# Nanobody variants against a ribbon-helix-helix protein

The target is a ribbon-helix-helix domain-containing protein from Rhodobacterales.

Target sequence: MKGPPQKHSLTLKGHRTSVSLEAEFWLAFRAIAARQGRPLNDLAAEIDAARMPGTGLASALRVFVLKDLQSRAGPPSADSSRDASEKNGTDPSNGVCSPVATARPE

Starting nanobody, numbered sequentially rather than by an antibody scheme: QLQLQESGPGLVKPSETLSLTCTVSGGSINQGLVYWGWIRQPPGKGLEWIGHINFFENTDYEPSLENRVTISVDTSKNQFSLKLSSVTAADTAVYYCARGRTKYYFDHRGQGTLVTVSS

This is the structural model for those sequences.
Amino acid sequence: MKGPPQKHSLTLKGHRTSVSLEAEFWLAFRAIAARQGRPLNDLAAEIDAARMPGTGLASALRVFVLKDLQSRAGPPSADSSRDASEKNGTDPSNGVCSPVATARPE
Amino acid sequence: QLQLQESGPGLVKPSETLSLTCTVSGGSINQGLVYWGWIRQPPGKGLEWIGHINFFENTDYEPSLENRVTISVDTSKNQFSLKLSSVTAADTAVYYCARGRTKYYFDHRGQGTLVTVSS
Repeated sequence: MKGPPQKHSLTLKGHRTSVSLEAEFWLAFRAIAARQGRPLNDLAAEIDAARMPGTGLASALRVFVLKDLQSRAGPPSADSSRDASEKNGTDPSNGVCSPVATARPE
Repeated sequence: QLQLQESGPGLVKPSETLSLTCTVSGGSINQGLVYWGWIRQPPGKGLEWIGHINFFENTDYEPSLENRVTISVDTSKNQFSLKLSSVTAADTAVYYCARGRTKYYFDHRGQGTLVTVSS
């Protein structure tokens, strides 16, 4: 039986914080970070920066895990994303609008 | 491979609302921590950031436009949209939809669509 939410420690841009997450969500979050080859704290910091004002970090983490699962529930795809998509003459940076800031810096 | 395509009317009358849709293909609009945005280039001028909506539907808009702009997402159609109200000739531009992995810059954009504001 999975118990109530458990506290987990995170460090976000040098600040310690904690989140209360159910074991299933915490494990899924860690699995996403591992699959992306990213440090857990870095992924958490990006989620924190992207979340809606007034929503808690735990809620944002649960939504992130849910949406990641939903995005993977489509047709099974071979993991050939490293195939020709980056080599088809479309540079991932070609679509970048480098001179225009997308948001104001702090 | 991710592709973005703008669609919408190329001619809009002054005081009306400019409405554009960006169709995302080759990937899900719900995939990852991304920012979906709009930029424009008025004739003879540089690129201008309009705003973006992110994975959590949190929006951020250029302050000079924020009273007139709405960006929204329709995940069922894998699309996001721009509405810019009360347009004038100054809003004539090539409009691009775009995706970024951070809030600071875009790493993909569409081919652009010209919108002319004229009587």

Every structure and every effect on binding described here is computed, not measured.

## 1. K103R and Y104N

When these CDR3 swaps enter the starting nanobody, our first baseline, predicted binding holds steady. Neither design is placed reliably on the target, so contacts cannot explain why exchanging a basic residue and removing a ring matters so little. Neither swap is kept.

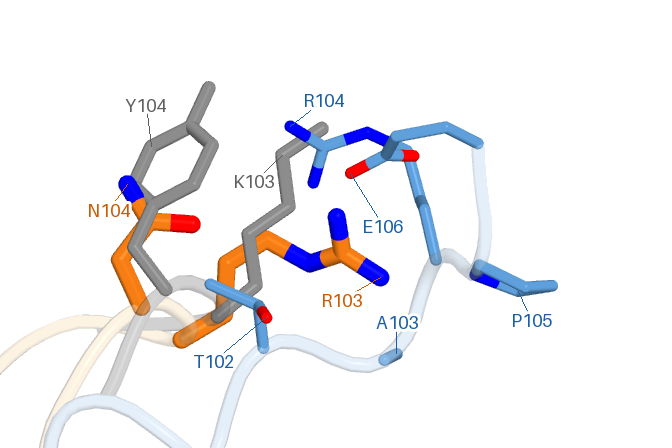
K103R and Y104N with target residues Thr102 to Glu106; old side chains are gray, new ones orange and the target's blue. Only one of the repeated predictions is pictured each time, with dashes for its possible hydrogen bonds; the text follows the consensus of the predictions, so the two can differ.

## 2. N54L and F106Y

This mutant is predicted to reduce affinity and is dropped. CDR2 loses a hydrogen-bonding amide and CDR3 gains a hydroxyl, but the pose is too uncertain to blame either.

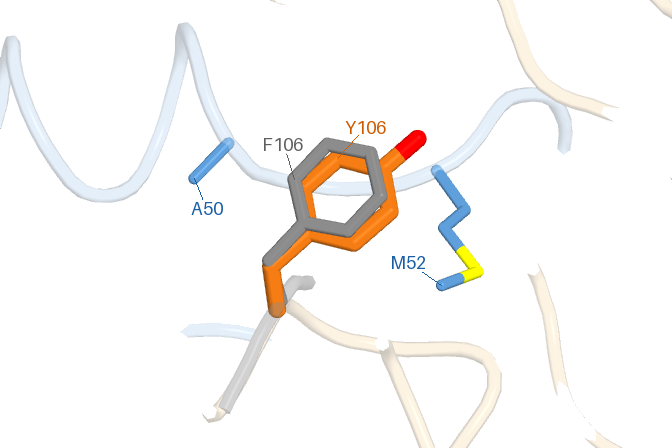
F106Y with target Ala50 and Met52.

## 3. F55E and E57M

If these swaps go ahead, the baseline is expected to remain the better binder. Together they move an acid along CDR2 and trade a ring for a flexible hydrophobic chain. No dependable contacts account for the loss.

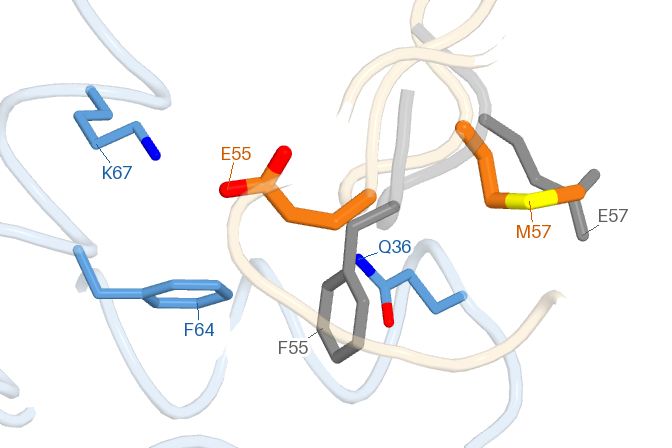
F55E and E57M with target Gln36, Phe64 and Lys67.

## 4. Y105E and F106L

With these swaps, modelled binding stays about level, and the baseline stands. CDR3 gives up neighboring aromatic rings, and how it meets the target remains unresolved.

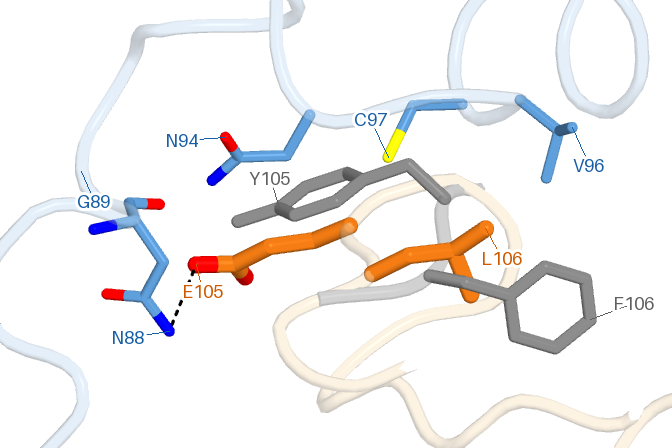
Y105E and F106L with target Asn94, Val96 and Cys97.

## 5. N58E

N58E is computed to weaken binding and is discarded. Because it comes alone, we can attribute the loss to replacing a short, neutral CDR2 amide with a longer acid, although no trustworthy pose shows why.

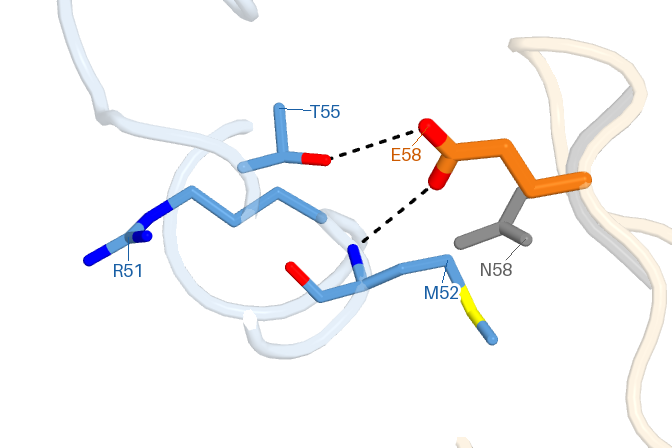
N58E with target Arg51, Met52 and Thr55.

## 6. F56N and Y105W

Make these swaps, and the baseline remains the stronger predicted binder. CDR2 loses a hydrophobic ring while CDR3 gains a larger one. With the docking uncertain, their effects cannot be separated.

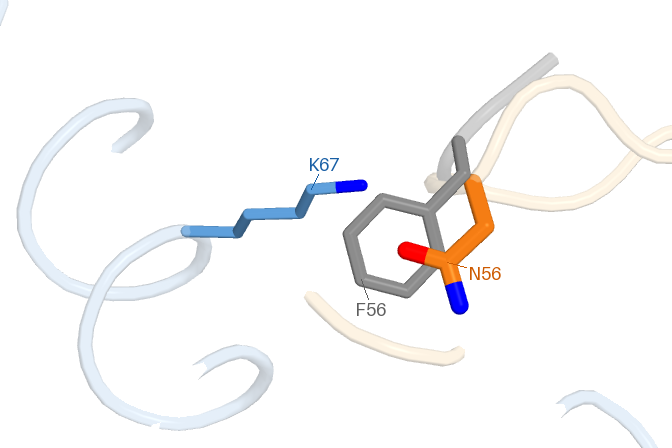
F56N with target Lys67.

## 7. F55W and Y105N

When this pair is introduced, predicted binding declines, so we keep the starting sequence. Binder position 55 grows bulkier and position 105 smaller, again without reliable contacts to interpret.

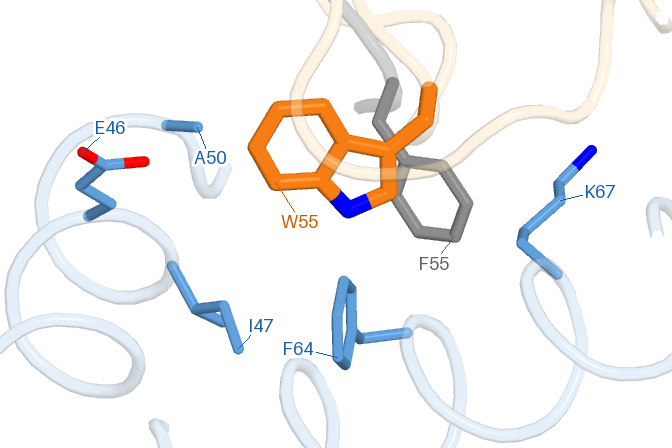
F55W with target Ile47, Phe64 and Lys67.

## 8. V34Y and F55L

This mutant greatly enhances predicted affinity and becomes the baseline. The nanobody now adopts a well-defined pose, with its CDR2 Leu55 resting against target Lys67. Its CDR1 Tyr34 finds no consistent partner.

Lysine has a hydrocarbon stem beneath its charge, and leucine may fit that surface better than a large ring does. Tyr34 could also help indirectly by shaping the binder's loops, so the credit belongs to the pair.

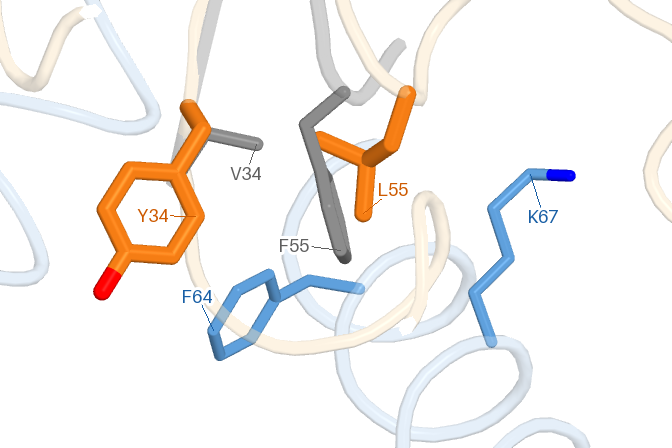
V34Y and F55L with target Phe64 and Lys67.

## 9. S28F and R101Y

If these swaps are made, the baseline is predicted to bind far better, and it stays. Beforehand, binder Ser28 grazes target Ser71, and binder Arg101 lies near the similarly positive target Arg38. Afterward, the defined pose is lost.

Removing a repulsion sounds helpful, but the arginine may serve another purpose, or phenylalanine may crowd CDR1. The contacts do not settle it.

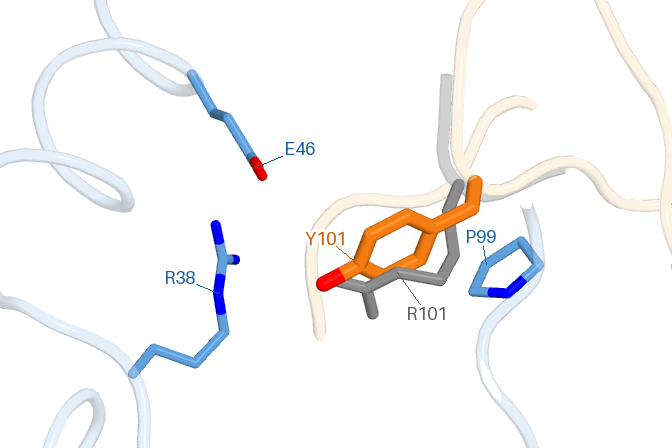
R101Y with target Arg38, Glu46 and Pro99.

## 10. G26F and D107T

Adding these swaps improves modelled binding, and both carry forward. Neither old residue has a lasting target contact. In the shifted pose, binder Phe26 in CDR1 brushes target Asp79, while binder Thr107 in CDR3 skims target Asp91, Asn94 and Gly95.

Shedding a negative charge near an acidic stretch of the target may help, as may stiffening CDR1 by replacing glycine. Such faint contacts explain little by themselves.

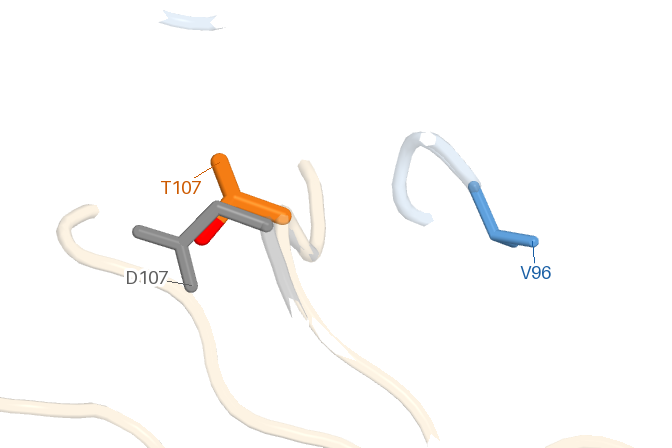
D107T with target Val96.

## 11. Y35I and F106Y

This mutant is predicted to be affinity-neutral and is not adopted. Binder position 35 loses its light touch on target Ala49 and Ala50. As the pose moves, binder position 106 exchanges glancing contacts with target Val96 and Ser98 for packing against Val100, and binder Asn30 gains a hydrogen bond to target Lys67. The gains and losses may cancel.

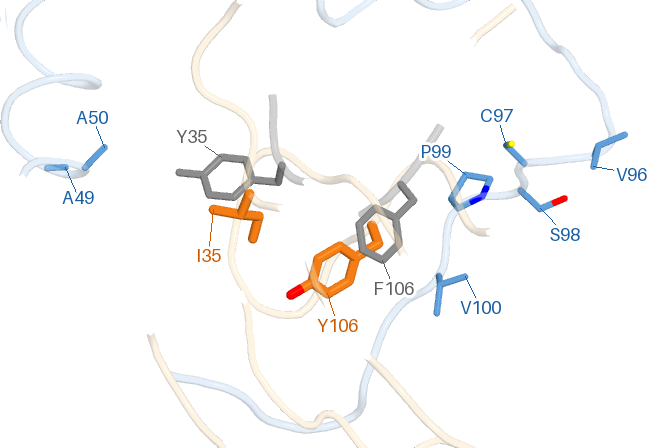
Y35I and F106Y with target Ala49, Ala50 and Val96 to Val100.

## 12. N58D and Y105V

With these swaps, the mutant is expected to fall far behind the baseline, which we retain. In the baseline, binder Asn58 hydrogen-bonds to the backbone of target Ala50 and Arg51 and leans on Met52, while binder Tyr105 lies against target Cys97 and Ser98. The mutant has no reliable placement.

Asparagine can donate hydrogen bonds to backbone carbonyls, whereas a charged aspartate side chain cannot. That reasoning also fits N58E, although losing the tyrosine may contribute here.

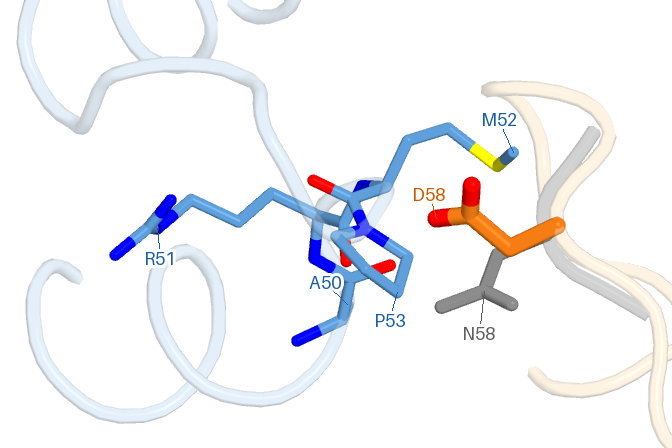
N58D with target Ala50, Arg51, Met52 and Pro53.

## 13. L33V

When L33V enters CDR1, predicted binding improves, giving a new baseline. Valine sits against the same target residues as leucine: Glu46, Ile47 and Phe64, all in helices. However, the pose adjusts, and binder Leu55 now reaches target Phe64 too.

The shorter side chain plausibly lets neighboring residues settle onto this largely hydrophobic patch. A swap's benefit can thus appear in another loop.

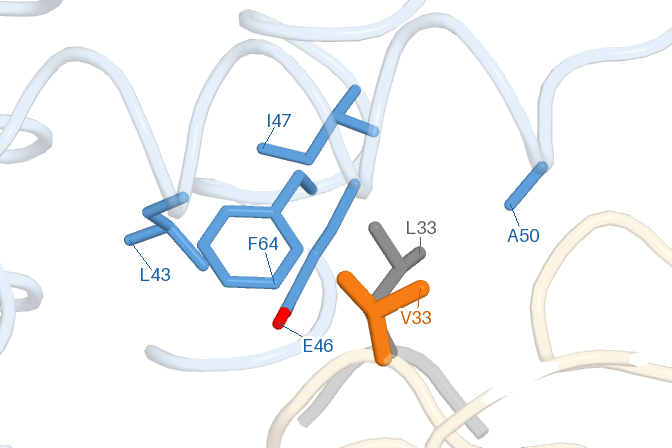
L33V with target Glu46, Ile47 and Phe64.

## 14. V33P and K103R

This pair is neutral for computed affinity, so the baseline stands. Binder Pro33, compact and nonpolar like valine, preserves the packing with target Glu46, Ile47 and Phe64. Binder position 103 only grazes target Ala49, before and after.

The pose shifts, and target Gln36 gains hydrogen bonds from the binder's Gly32 backbone and Arg101. These may add little because they replace bonds to water.

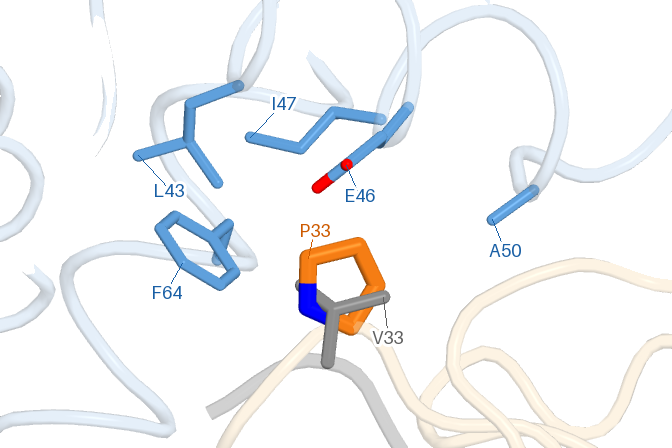
V33P with target Glu46, Ile47 and Phe64.

## 15. V33P and L55F

If these swaps go ahead, the baseline remains the better predicted binder. In a shifted pose, binder Pro33 keeps valine's partners and adds target Leu43. Binder Phe55 retains leucine's packing on target Phe64 and Lys67 and adds a backbone hydrogen bond to that lysine. Binder Asn30 meets target Ser71, and the bonds to target Gln36 reappear.

These richer contacts do not explain the decline. Since proline is tolerated in mutant 14, suspicion falls on L55F, though it is not tested alone.

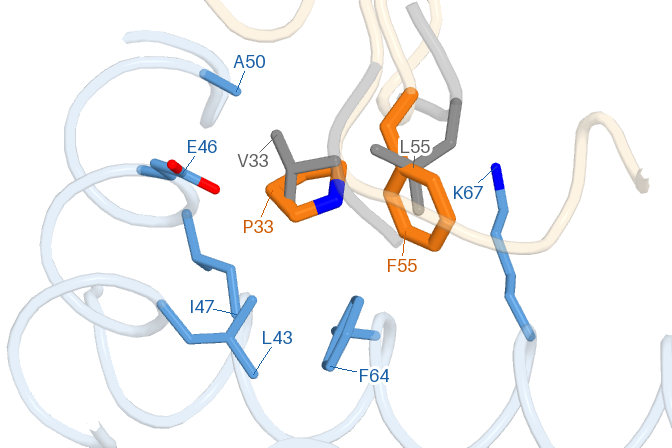
V33P and L55F with target Leu43, Ile47, Phe64 and Lys67.

## 16. K103R and T107D

Introducing these swaps leaves modelled binding about unchanged, and neither is kept. Binder Arg103 turns a light contact with target Ala49 into a hydrogen bond to its backbone. Binder position 107 stays peripheral as the pose moves, brushing target Cys97 instead of Glu86.

Binder Trp49 and Phe56 also gain packing against target Thr102 and Phe64, respectively. Restoring aspartate without a net cost cautions against crediting mutant 10 to charge removal alone.

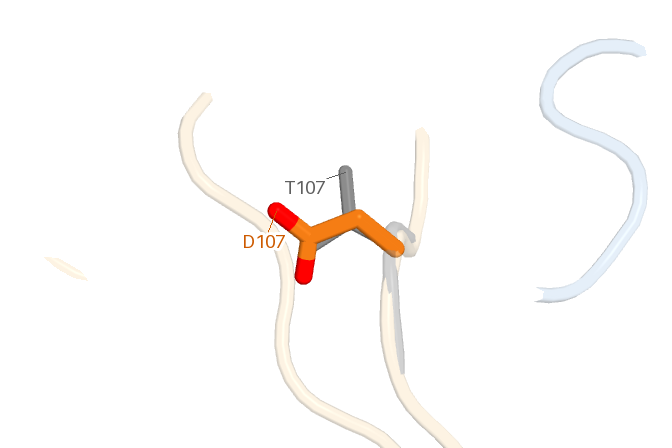
T107D, with no target residue near enough to draw.

## 17. Q31P and H52E

This mutant sharply reduces predicted affinity and is set aside. Binder Gln31 both hydrogen-bonds to and packs against target Ser71. In the altered pose, proline lies against target Asp68 and Ser71 but cannot donate a hydrogen bond, and it may distort CDR1.

Binder position 52 has no persistent target contact in either form, yet a new charge there could disturb CDR2. Either swap may be responsible.

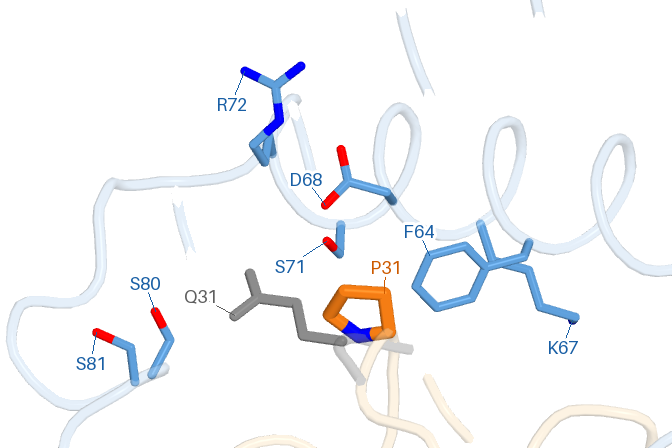
Q31P with target Lys67, Asp68, Ser71 and Arg72.

## 18. D60M and Y105W

With these swaps, the baseline is expected to be matched, so it stays. Binder Asp60 has no regular partner, whereas Met60 rests on target Val100 in a shifted pose. Binder position 105 trades faint contacts with target Gly89, Thr90 and Ala101 for a faint one with Val96. These contacts may be too peripheral to matter.

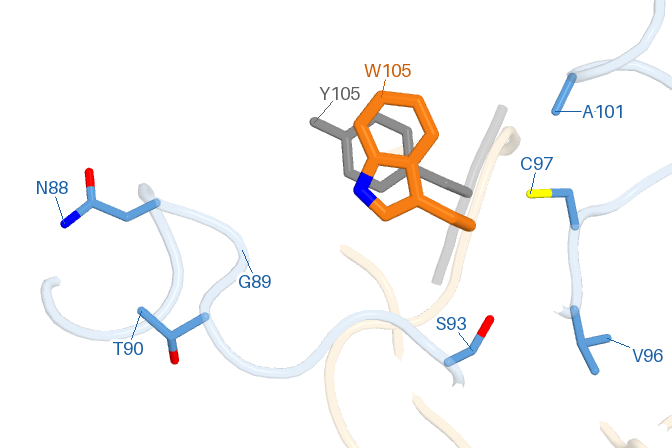
Y105W with target Gly89, Thr90, Val96 and Ala101.

## What the target wants from a binder

The best design overall is mutant 13, which carries G26F, L33V, V34Y, F55L and D107T. Its interface is confidently modelled, and it is predicted to bind far better than the start.

Its sequence: QLQLQESGPGLVKPSETLSLTCTVSFGSINQGVYYWGWIRQPPGKGLEWIGHINLFENTDYEPSLENRVTISVDTSKNQFSLKLSSVTAADTAVYYCARGRTKYYFTHRGQGTLVTVSS

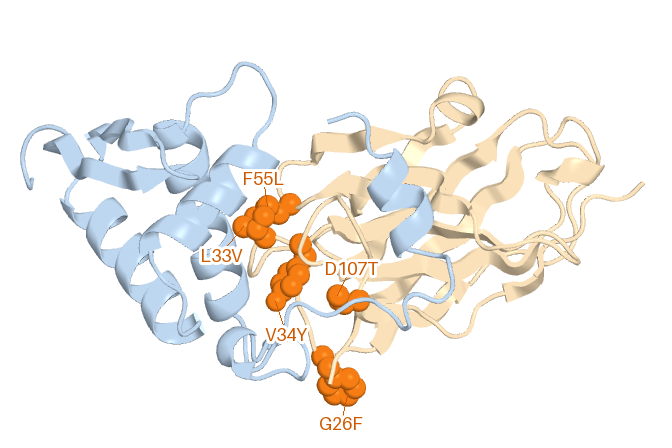
The whole complex, with the target pale blue, the binder pale orange and side chains that differ from the start as orange spheres.

The predictions favor hydrophobic side chains of suitable size against the target's helices. Binder position 33 suits a compact residue such as valine beside target Ile47 and Phe64, and position 55 appears to suit leucine beside target Phe64 and Lys67. Binder Phe56 spreads its ring across target Ile47, Ala50, Arg51, Ala60 and Val63.

Around that patch, they favor neutral amides: binder Asn54 and Asn58 bond to the target backbone around Ala50, and binder Gln31 to target Ser71. Binder Arg99 and Arg101 supply positive charges for salt bridges with target Glu86 and Glu46, respectively.

Farther along the target, binder Phe26 rests on target Ala78, and binder Tyr34 now hydrogen-bonds to target Asp83. The nanobody's framework residues Ile39, Leu47 and Trp49 offer a nonpolar surface to target Gly95, Val96 and Val100.

The predictions argue most directly against an acid at binder position 58. Paired swaps also suggest avoiding large rings or an acid at 55, proline at 31, and the loss of Asn54, Phe56 or Arg101. They favor preserving the central packing and its surrounding hydrogen bonds over simply adding contacts.